# Reading an antibody interface on a protein-disulfide reductase

The target, an animal protein-disulfide reductase or one domain of it: MVVELIKGKKFLTQKGEQIAAEKVLKDHKIICFYFSAHWCPPCRGFTPVLKDFYQEVGNEGDIAIIFVSSDRDEEQCKSYFNEHGDYLCLPYAERALKQKLSEKFEVKGIPTLVVCRSDGKLVTKQGRAEVMSKEPRALKREWLS

The starting antibody Fv: VH: EVQLVESGGGLVQPKGSLKLSCAASGFKFDIFDMNWVRQAPGKGLEWVARIRNKKDNYVTYYADSVKDRFTISRDDSQSMLYLQMNNLKTEDTAMYYCVRHISRYWGQGTSVTVSS VL: DIQMTQSPASLSASVGETVTITCRASGNVLILVAWFQQKQGKSPQLLVYNAKTLRDGVPSRFSGSGSGTQYSLKINSLQPEDFGSYYCQHYYTTPYTFGGGTKLEIK

Predicted starting complex, target first:
Amino acid sequence: MVVELIKGKKFLTQKGEQIAAEKVLKDHKIICFYFSAHWCPPCRGFTPVLKDFYQEVGNEGDIAIIFVSSDRDEEQCKSYFNEHGDYLCLPYAERALKQKLSEKFEVKGIPTLVVCRSDGKLVTKQGRAEVMSKEPRALKREWLS
Amino acid sequence: EVQLVESGGGLVQPKGSLKLSCAASGFKFDIFDMNWVRQAPGKGLEWVARIRNKKDNYVTYYADSVKDRFTISRDDSQSMLYLQMNNLKTEDTAMYYCVRHISRYWGQGTSVTVSS
Amino acid sequence: DIQMTQSPASLSASVGETVTITCRASGNVLILVAWFQQKQGKSPQLLVYNAKTLRDGVPSRFSGSGSGTQYSLKINSLQPEDFGSYYCQHYYTTPYTFGGGTKLEIK
Repeated sequence: MVVELIKGKKFLTQKGEQIAAEKVLKDHKIICFYFSAHWCPPCRGFTPVLKDFYQEVGNEGDIAIIFVSSDRDEEQCKSYFNEHGDYLCLPYAERALKQKLSEKFEVKGIPTLVVCRSDGKLVTKQGRAEVMSKEPRALKREWLS
Repeated sequence: EVQLVESGGGLVQPKGSLKLSCAASGFKFDIFDMNWVRQAPGKGLEWVARIRNKKDNYVTYYADSVKDRFTISRDDSQSMLYLQMNNLKTEDTAMYYCVRHISRYWGQGTSVTVSS
Repeated sequence: DIQMTQSPASLSASVGETVTITCRASGNVLILVAWFQQKQGKSPQLLVYNAKTLRDGVPSRFSGSGSGTQYSLKINSLQPEDFGSYYCQHYYTTPYTFGGGTKLEIK
């Protein structure tokens, strides 16, 4: 389960503050993993869309998003994260965890948005397509149902 | 529900000043970027200015046609957006709209007429 | 700056027809394009954003498409309430320019 993979790990806020994965799992009903990189043109098109989605529904405390970078170094990851919504980032040093998450969800390309419940159950691997085509509040209700 | 209500429009002479206000309700104002868009009589839509939200340090952007004459600002504690317009020109005559990014919500507009 | 070239500037059509309005961006806008409808004397209303996402409550006869520099709004089976003005806008980088508009009139 994804819960076991992230146990003991920490995520970063936009300000660089560390948040324990256990707290994120406790405080949210939906956990999303966003695989992306700035060098990827489709990612640069989708990231603003995901930011809009999060601005509309994410501040109610039900959804956490964790950016998982495929950028080529930490400086590019941090620079790109600044363009993202006010959500979380997997520390760039966690290359092993990024690989384990990619393998678990069978991530074959970017951008990819994987949506899980906080207990580790998979909701969808097609989160990008859903965010691209559905209104934020309707989609949140669907993910929580 | 989300509401945006503009005010402060009116008749003003060229080179004069005017300050527009937009009262926002029904959402957490401080997490959204805000814009002003205008429409001259019988003409199309023109983006005027943007102010980023608190997380993004309130960074501002302006159309070239208004740069250095207009100032966009906000007061998150009162959920207010402002547009200070200085050195007004006749070509600034328009309906001015308060718009929440990505333009899902528009106010009804406030009319500004710049005429001598 | 990125300009949006919208065509046609005006269009006459009958109820029940299908119409298409196009916008060409002078540079890649990465699907960050919206379409608005404006009825006379009213504020603009968002129909489509992110090139193809239909706003909640907008009839399914409206659809958006496109990528890169080419974007379209299609209205299938035109209804009497669809007549008015239509605008595209990109929001990729400032200035967030609008197309010149399309006036859709009953034939």

The site combines helical target residues, mainly between P41 and N59 and around M132, with loop residues Q14, K15, H84 to D86, K134 and E135. Plausible as they may seem, all structures and binding effects here are computed, not measured.

HC and LC mark the antibody's heavy and light chains, each numbered sequentially. Residues without a chain label are the target's. Each mutant is built on and compared with the template, the best design so far.

## 1. HC D56Y

The starting Fv has no reliable placement, so the partners of HC D56 in CDR-H2 are unknown. True or false: HC D56Y is predicted to cost some binding.

True, predicted binding drops. The mutant is not reliably placed either, so no contact explains why.

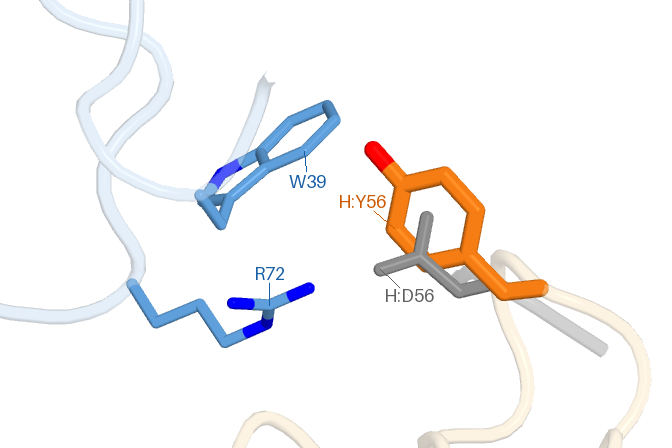
HC D56Y near target W39 and R72, with the old binder laid onto the new pose (old side chain gray, new orange, target residues blue). Throughout, dashed lines are the polar contacts of just the one model drawn; the description keeps to bonds found in a majority of the models.

## 2. LC L32F

LC L32, in CDR-L1, also has no known partner. Would the Fv be predicted to bind better or worse after LC L32F?

Worse, apparently. Its position stays uncertain, leaving the ring's effect unexplained.

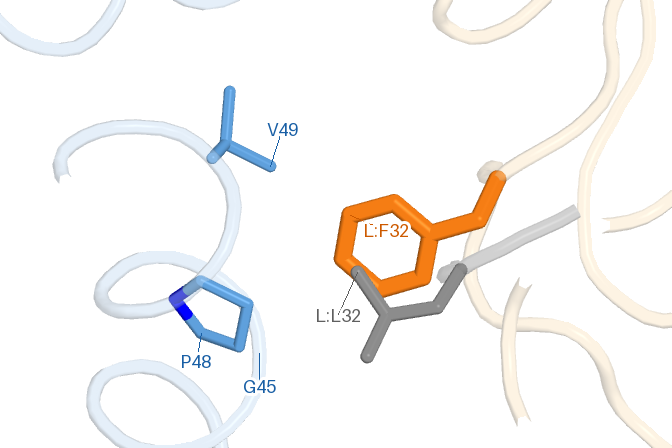
LC L32F with target G45, P48 and V49.

## 3. LC I31V/T53A

These swaps shorten side chains in CDR-L1 and CDR-L2 whose contacts are unknown. Is LC I31V/T53A predicted to bind less or more avidly than the template?

Far more avidly, and it becomes the template. The Fv now docks convincingly, with LC A53 against S133 and LC V31 grazing M132. Smaller side chains may allow a closer approach, though neither swap can be credited alone.

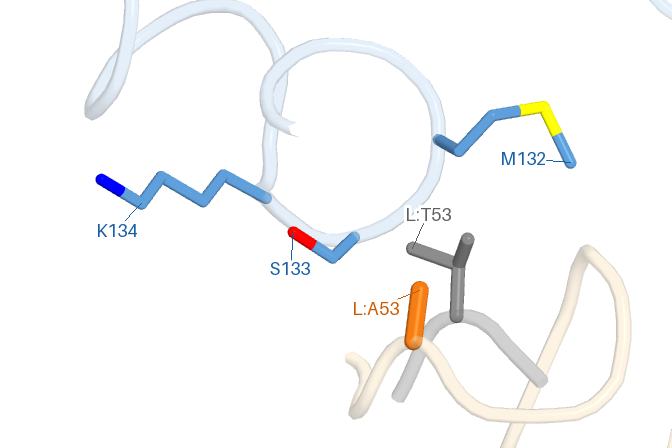
LC T53A with target M132, S133 and K134.

## 4. LC N50D/R55Y

In CDR-L2, LC N50 lies against V49 and M132 and hydrogen-bonds to the M132 backbone, while LC R55 forms a salt bridge with E135. True or false: LC N50D/R55Y strengthens predicted binding.

False; predicted binding gets much weaker, and the docking becomes unreliable. Putting a charge beside hydrophobic residues and removing a partner of E135 could both contribute.

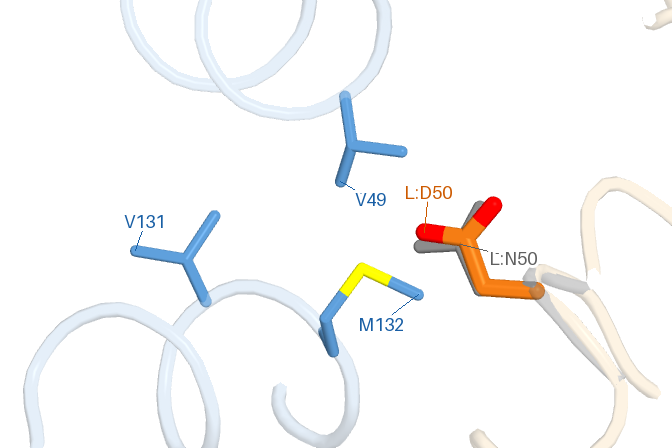
LC N50D laid onto the earlier pose, with target V49, V131 and M132.

## 5. HC F32H and LC L32H

HC F32 in CDR-H1 rests on Q55, and LC L32 brushes G45, P48 and V49. Would you expect histidine at both positions to help engagement?

No, it should hinder it. LC H32 meets G45 and bonds to its backbone, but HC H32 only skims Q55 and E56. HC R104 loses a salt bridge to D52 and LC L30 leaves P41, losses that probably outweigh the new bond.

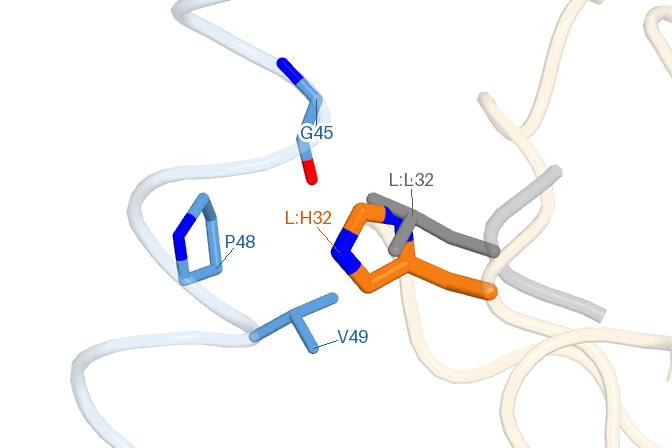
LC L32H with target G45, P48 and V49.

## 6. LC Y49R

Framework residue LC Y49 hydrogen-bonds to the K134 backbone and leans on E135. What does LC Y49R do to predicted affinity?

It raises it, and the swap joins the template. Arginine keeps the backbone bond but adds no contact to explain the gain. Positive charge near acidic E135 may help.

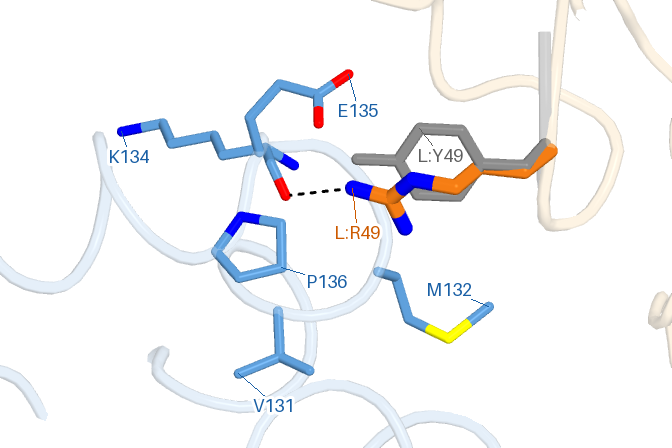
LC Y49R with target V131, M132 and K134 to P136.

## 7. HC K55A/D56Y and LC V31I/R49Y

In CDR-H2, HC K55 touches D86 and HC D56 forms a salt bridge with K51. LC V31 grazes M132, and LC R49 bonds to the K134 backbone. True or false: these four swaps are predicted to cost binding.

True, by a wide margin. No dependable docking remains. Two earlier swaps are undone and K51 loses its partner, so the cause cannot be isolated.

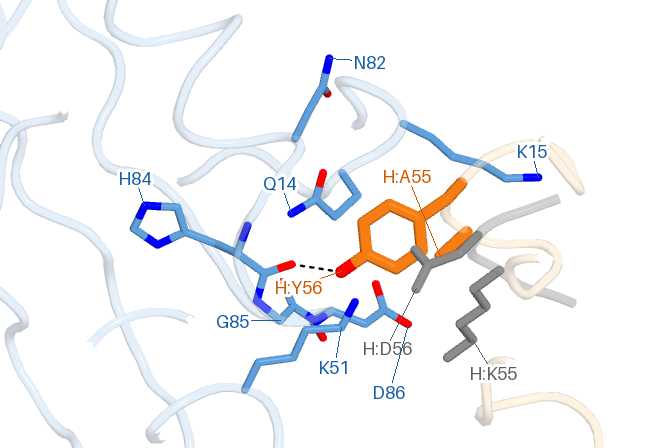
HC K55A/D56Y with target Q14, K15, K51, N82 and H84 to D86.

## 8. HC D56Y

In the current template, HC D56 pairs with K51. Would modelled binding be better or worse after HC D56Y alone?

Much worse, and the Fv no longer settles convincingly. The likely cause is taking away K51's acidic partner without supplying another.

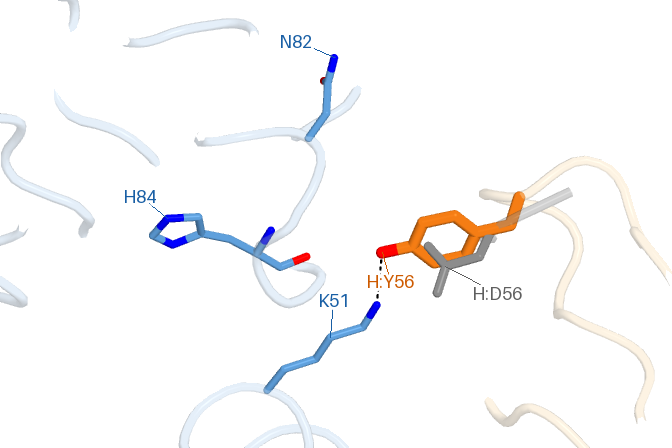
HC D56Y with target K51, N82 and H84.

## 9. HC N53S/K55Q

In CDR-H2, HC N53 just reaches Q55, and HC K55 sits against D86. Is HC N53S/K55Q predicted to bind less or more avidly?

About equally avidly, so the template stays. HC S53 has no lasting contact, while HC Q55 keeps touching D86 and bonds to the H84 backbone. The lysine's charge seems dispensable.

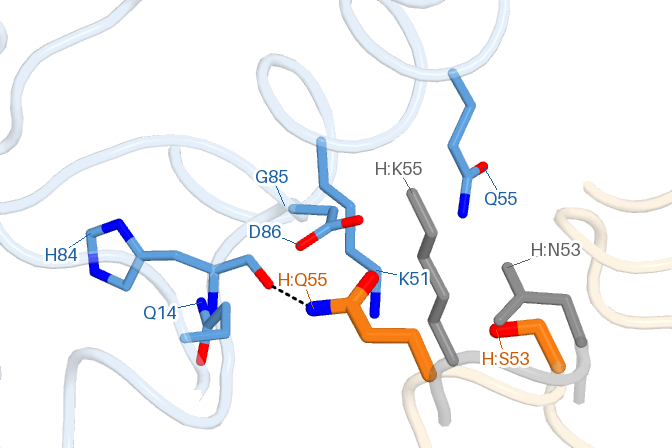
HC N53S/K55Q with target Q14, K51, Q55 and H84 to D86.

## 10. HC R104Y and LC L30F

HC R104 in CDR-H3 pairs with E135, and LC L30 in CDR-L1 covers P41, R44 and G45. True or false: HC R104Y with LC L30F strengthens predicted binding.

False; predicted binding weakens. HC Y104 finds no stable partner, and LC F30 misses R44. Also gone are the HC F32 contact with Q55, the HC R100 salt bridge to E56 and the LC D56 backbone bond to E135. Lost charge pairing probably contributes.

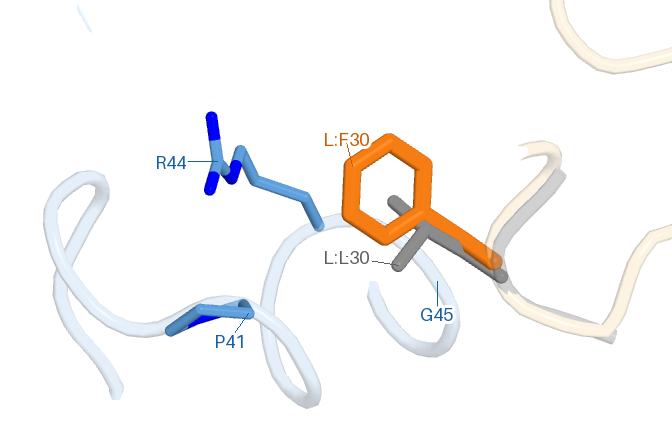
LC L30F with target P41, R44 and G45.

## 11. HC D56H/R100Q and LC N50H/Y92K

HC D56 pairs with K51, and HC R100 in CDR-H3 with E56. LC N50 holds V49 and M132, while LC Y92 in CDR-L3 brushes R44. Would you expect these four swaps to help engagement?

No, they should hinder it greatly. HC H56 only grazes K51, HC Q100 and LC K92 disengage, and LC H50 trades M132 for a bond to D52. LC R49 turns from K134 to D52, and LC L30 and LC L32 leave P41 and G45. New contacts from HC H101 to Q55 and LC V31 to M132 apparently cannot offset the broken salt bridges and shifted light chain.

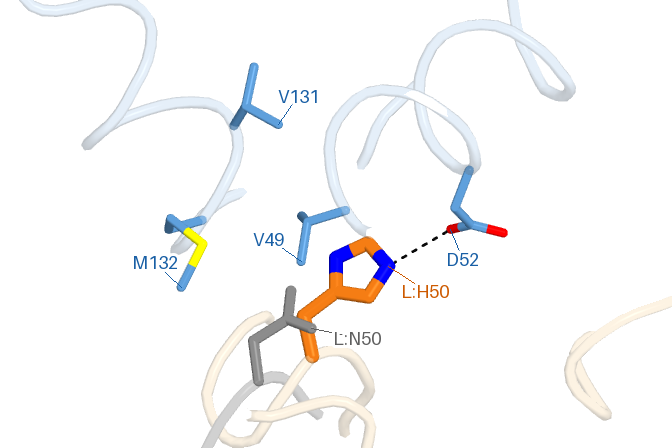
LC N50H with target V49, D52, V131 and M132.

## 12. HC F32L/R100K and LC L32E/N50D

HC F32 rests on Q55 and E56, and HC R100 pairs with E56. LC L32 covers G45, and LC N50 holds V49 and M132. What do these swaps do to predicted affinity?

They lower it sharply, leaving no trustworthy placement. New acids facing a largely nonpolar surface are plausible culprits, though the HC swaps may share the blame.

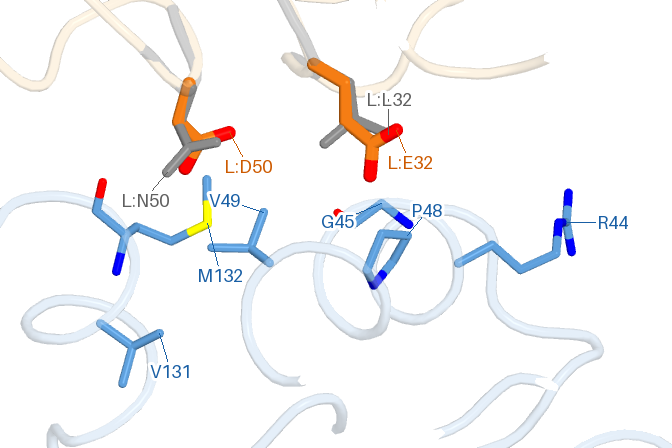
LC L32E/N50D laid onto the earlier pose, with target R44, G45, P48, V49, V131 and M132.

## 13. HC D56F

HC D56 still forms its salt bridge with K51. True or false: HC D56F is predicted to cost binding.

True, much predicted binding is lost. The ring lies against K51 but cannot balance its charge, which probably matters. LC N50 also loses its bond to the M132 backbone.

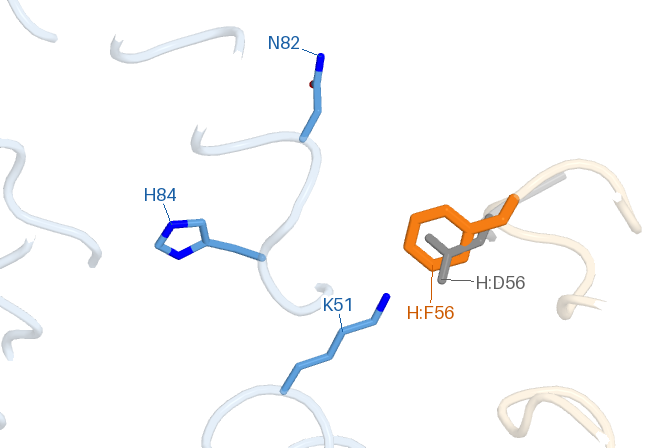
HC D56F with target K51, N82 and H84.

## 14. HC K55Y

HC K55 touches D86. Would modelled binding be better or worse after HC K55Y?

Far worse. Tyrosine makes no lasting contact, LC L32 leaves G45, and LC N50 loses its M132 backbone bond. Since glutamine was tolerated, ring bulk is a likelier cause than lost charge.

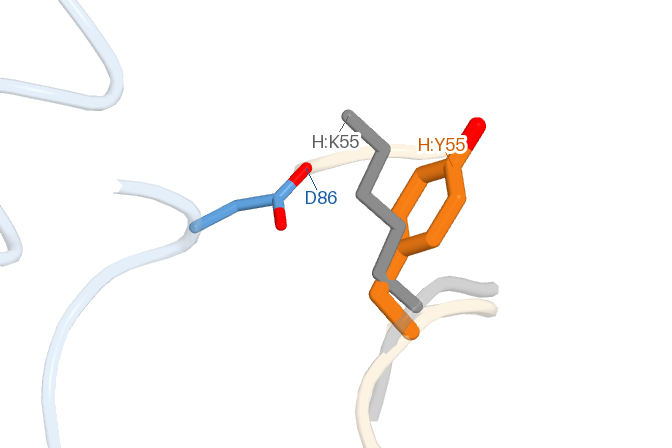
HC K55Y with target D86.

## 15. HC F32K and LC R49Y

HC F32 lies on Q55 and E56, and LC R49 bonds to the K134 backbone. Is HC F32K with LC R49Y predicted to bind less or more avidly?

Less avidly. HC K32 gains a salt bridge to E56, but LC Y49 only skims M132 to E135, and LC D56 loses its backbone bond to E135. The loosened hold on this loop may outweigh the new charge pair.

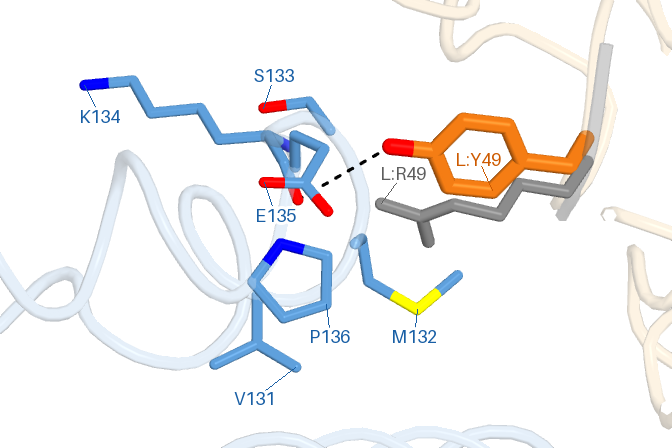
LC R49Y with target V131 to P136.

## 16. HC D33E/K55T/D56Y/H101N

HC D33 in CDR-H1 has no stable partner, HC K55 touches D86, HC D56 pairs with K51, and HC H101 in CDR-H3 grazes D52. True or false: these four swaps strengthen predicted binding.

True, predicted binding improves, and this becomes the template. The longer HC E33 takes over the K51 salt bridge. HC Y56 bonds to the backbone of H84, G85 and D86, HC T55 bonds to D86, and both touch Q14. HC N101 bonds to D52 and Q55, and HC R104 settles against E56 and P136, although HC R50 now sits near the like-charged K51.

HC D56Y fared badly alone, so giving K51 another acid plausibly frees the tyrosine to engage the loop. No mutant isolates that pairing.

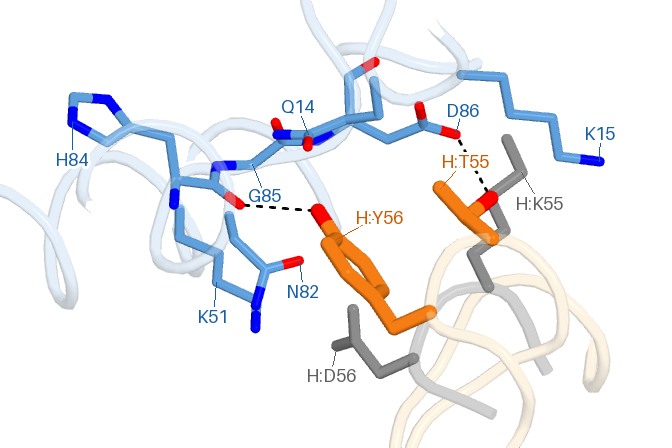
HC K55T/D56Y with target Q14, K15, K51, N82 and H84 to D86.

## 17. HC Y56R and LC L30I

HC Y56 touches Q14 and bonds to the backbone from H84 to D86, while LC L30 covers P41, R44 and G45. Would you expect HC Y56R with LC L30I to help engagement?

No, it should hinder it. HC R56 keeps Q14 and the H84 and G85 bonds and pairs with D86, but brings positive charge near K51. HC N53 replaces HC T55 in bonding to D86, and LC I30 keeps only G45. Repulsion and reduced packing may both count.

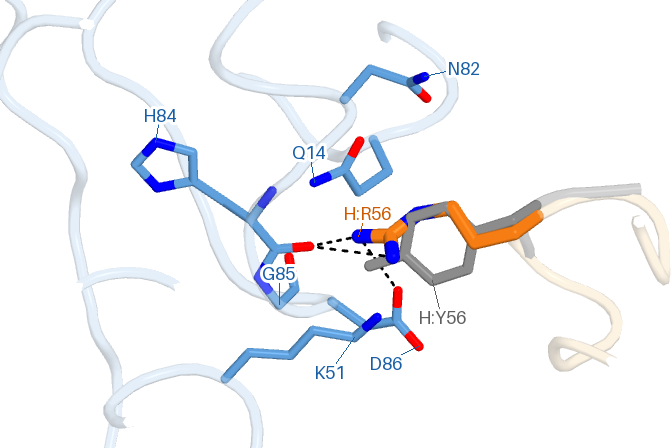
HC Y56R with target Q14, K51, N82 and H84 to D86.

## What this target wants

Mutant 16 is the best design, with a confidently modelled interface and far better predicted binding than the start. It carries HC D33E/K55T/D56Y/H101N and LC I31V/Y49R/T53A.

Its sequence: VH: EVQLVESGGGLVQPKGSLKLSCAASGFKFDIFEMNWVRQAPGKGLEWVARIRNKTYNYVTYYADSVKDRFTISRDDSQSMLYLQMNNLKTEDTAMYYCVRNISRYWGQGTSVTVSS VL: DIQMTQSPASLSASVGETVTITCRASGNVLVLVAWFQQKQGKSPQLLVRNAKALRDGVPSRFSGSGSGTQYSLKINSLQPEDFGSYYCQHYYTTPYTFGGGTKLEIK

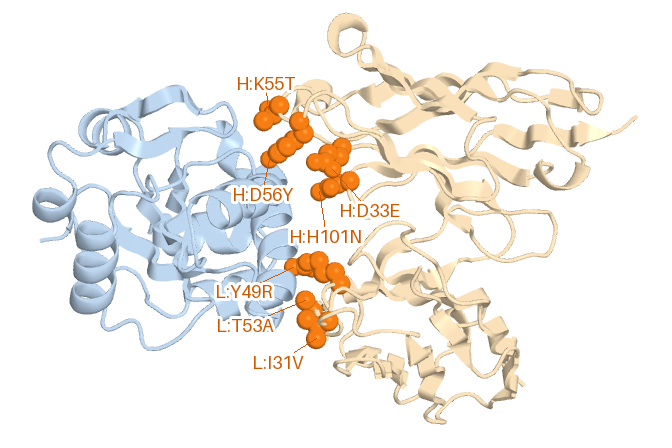
The final complex, with the target pale blue, the binder pale orange and side chains changed from the start as orange spheres.

The predictions favor complementary charges: an acid for K51, at HC 33 or HC 56, and arginines at HC 100, HC 104 and LC 49 facing the acidic D52, E56 and E135. They favor neutral hydrogen-bonding side chains elsewhere, with HC T55 and HC Y56 at the H84 to D86 loop, HC N101 at D52 and Q55, and LC N50 at the M132 backbone.

For packing, they favor leucines at LC 30 and LC 32 along P41 to P48, phenylalanine at HC 32 on Q55, and the small LC V31 and LC A53 near M132 and S133. Many of these preferences rest on combined swaps and remain tentative.

The predictions argue against leaving K51 without an acid, placing a bulky ring at HC 55, or pointing acids from LC 32 and LC 50 at the nonpolar surface around G45, V49 and M132.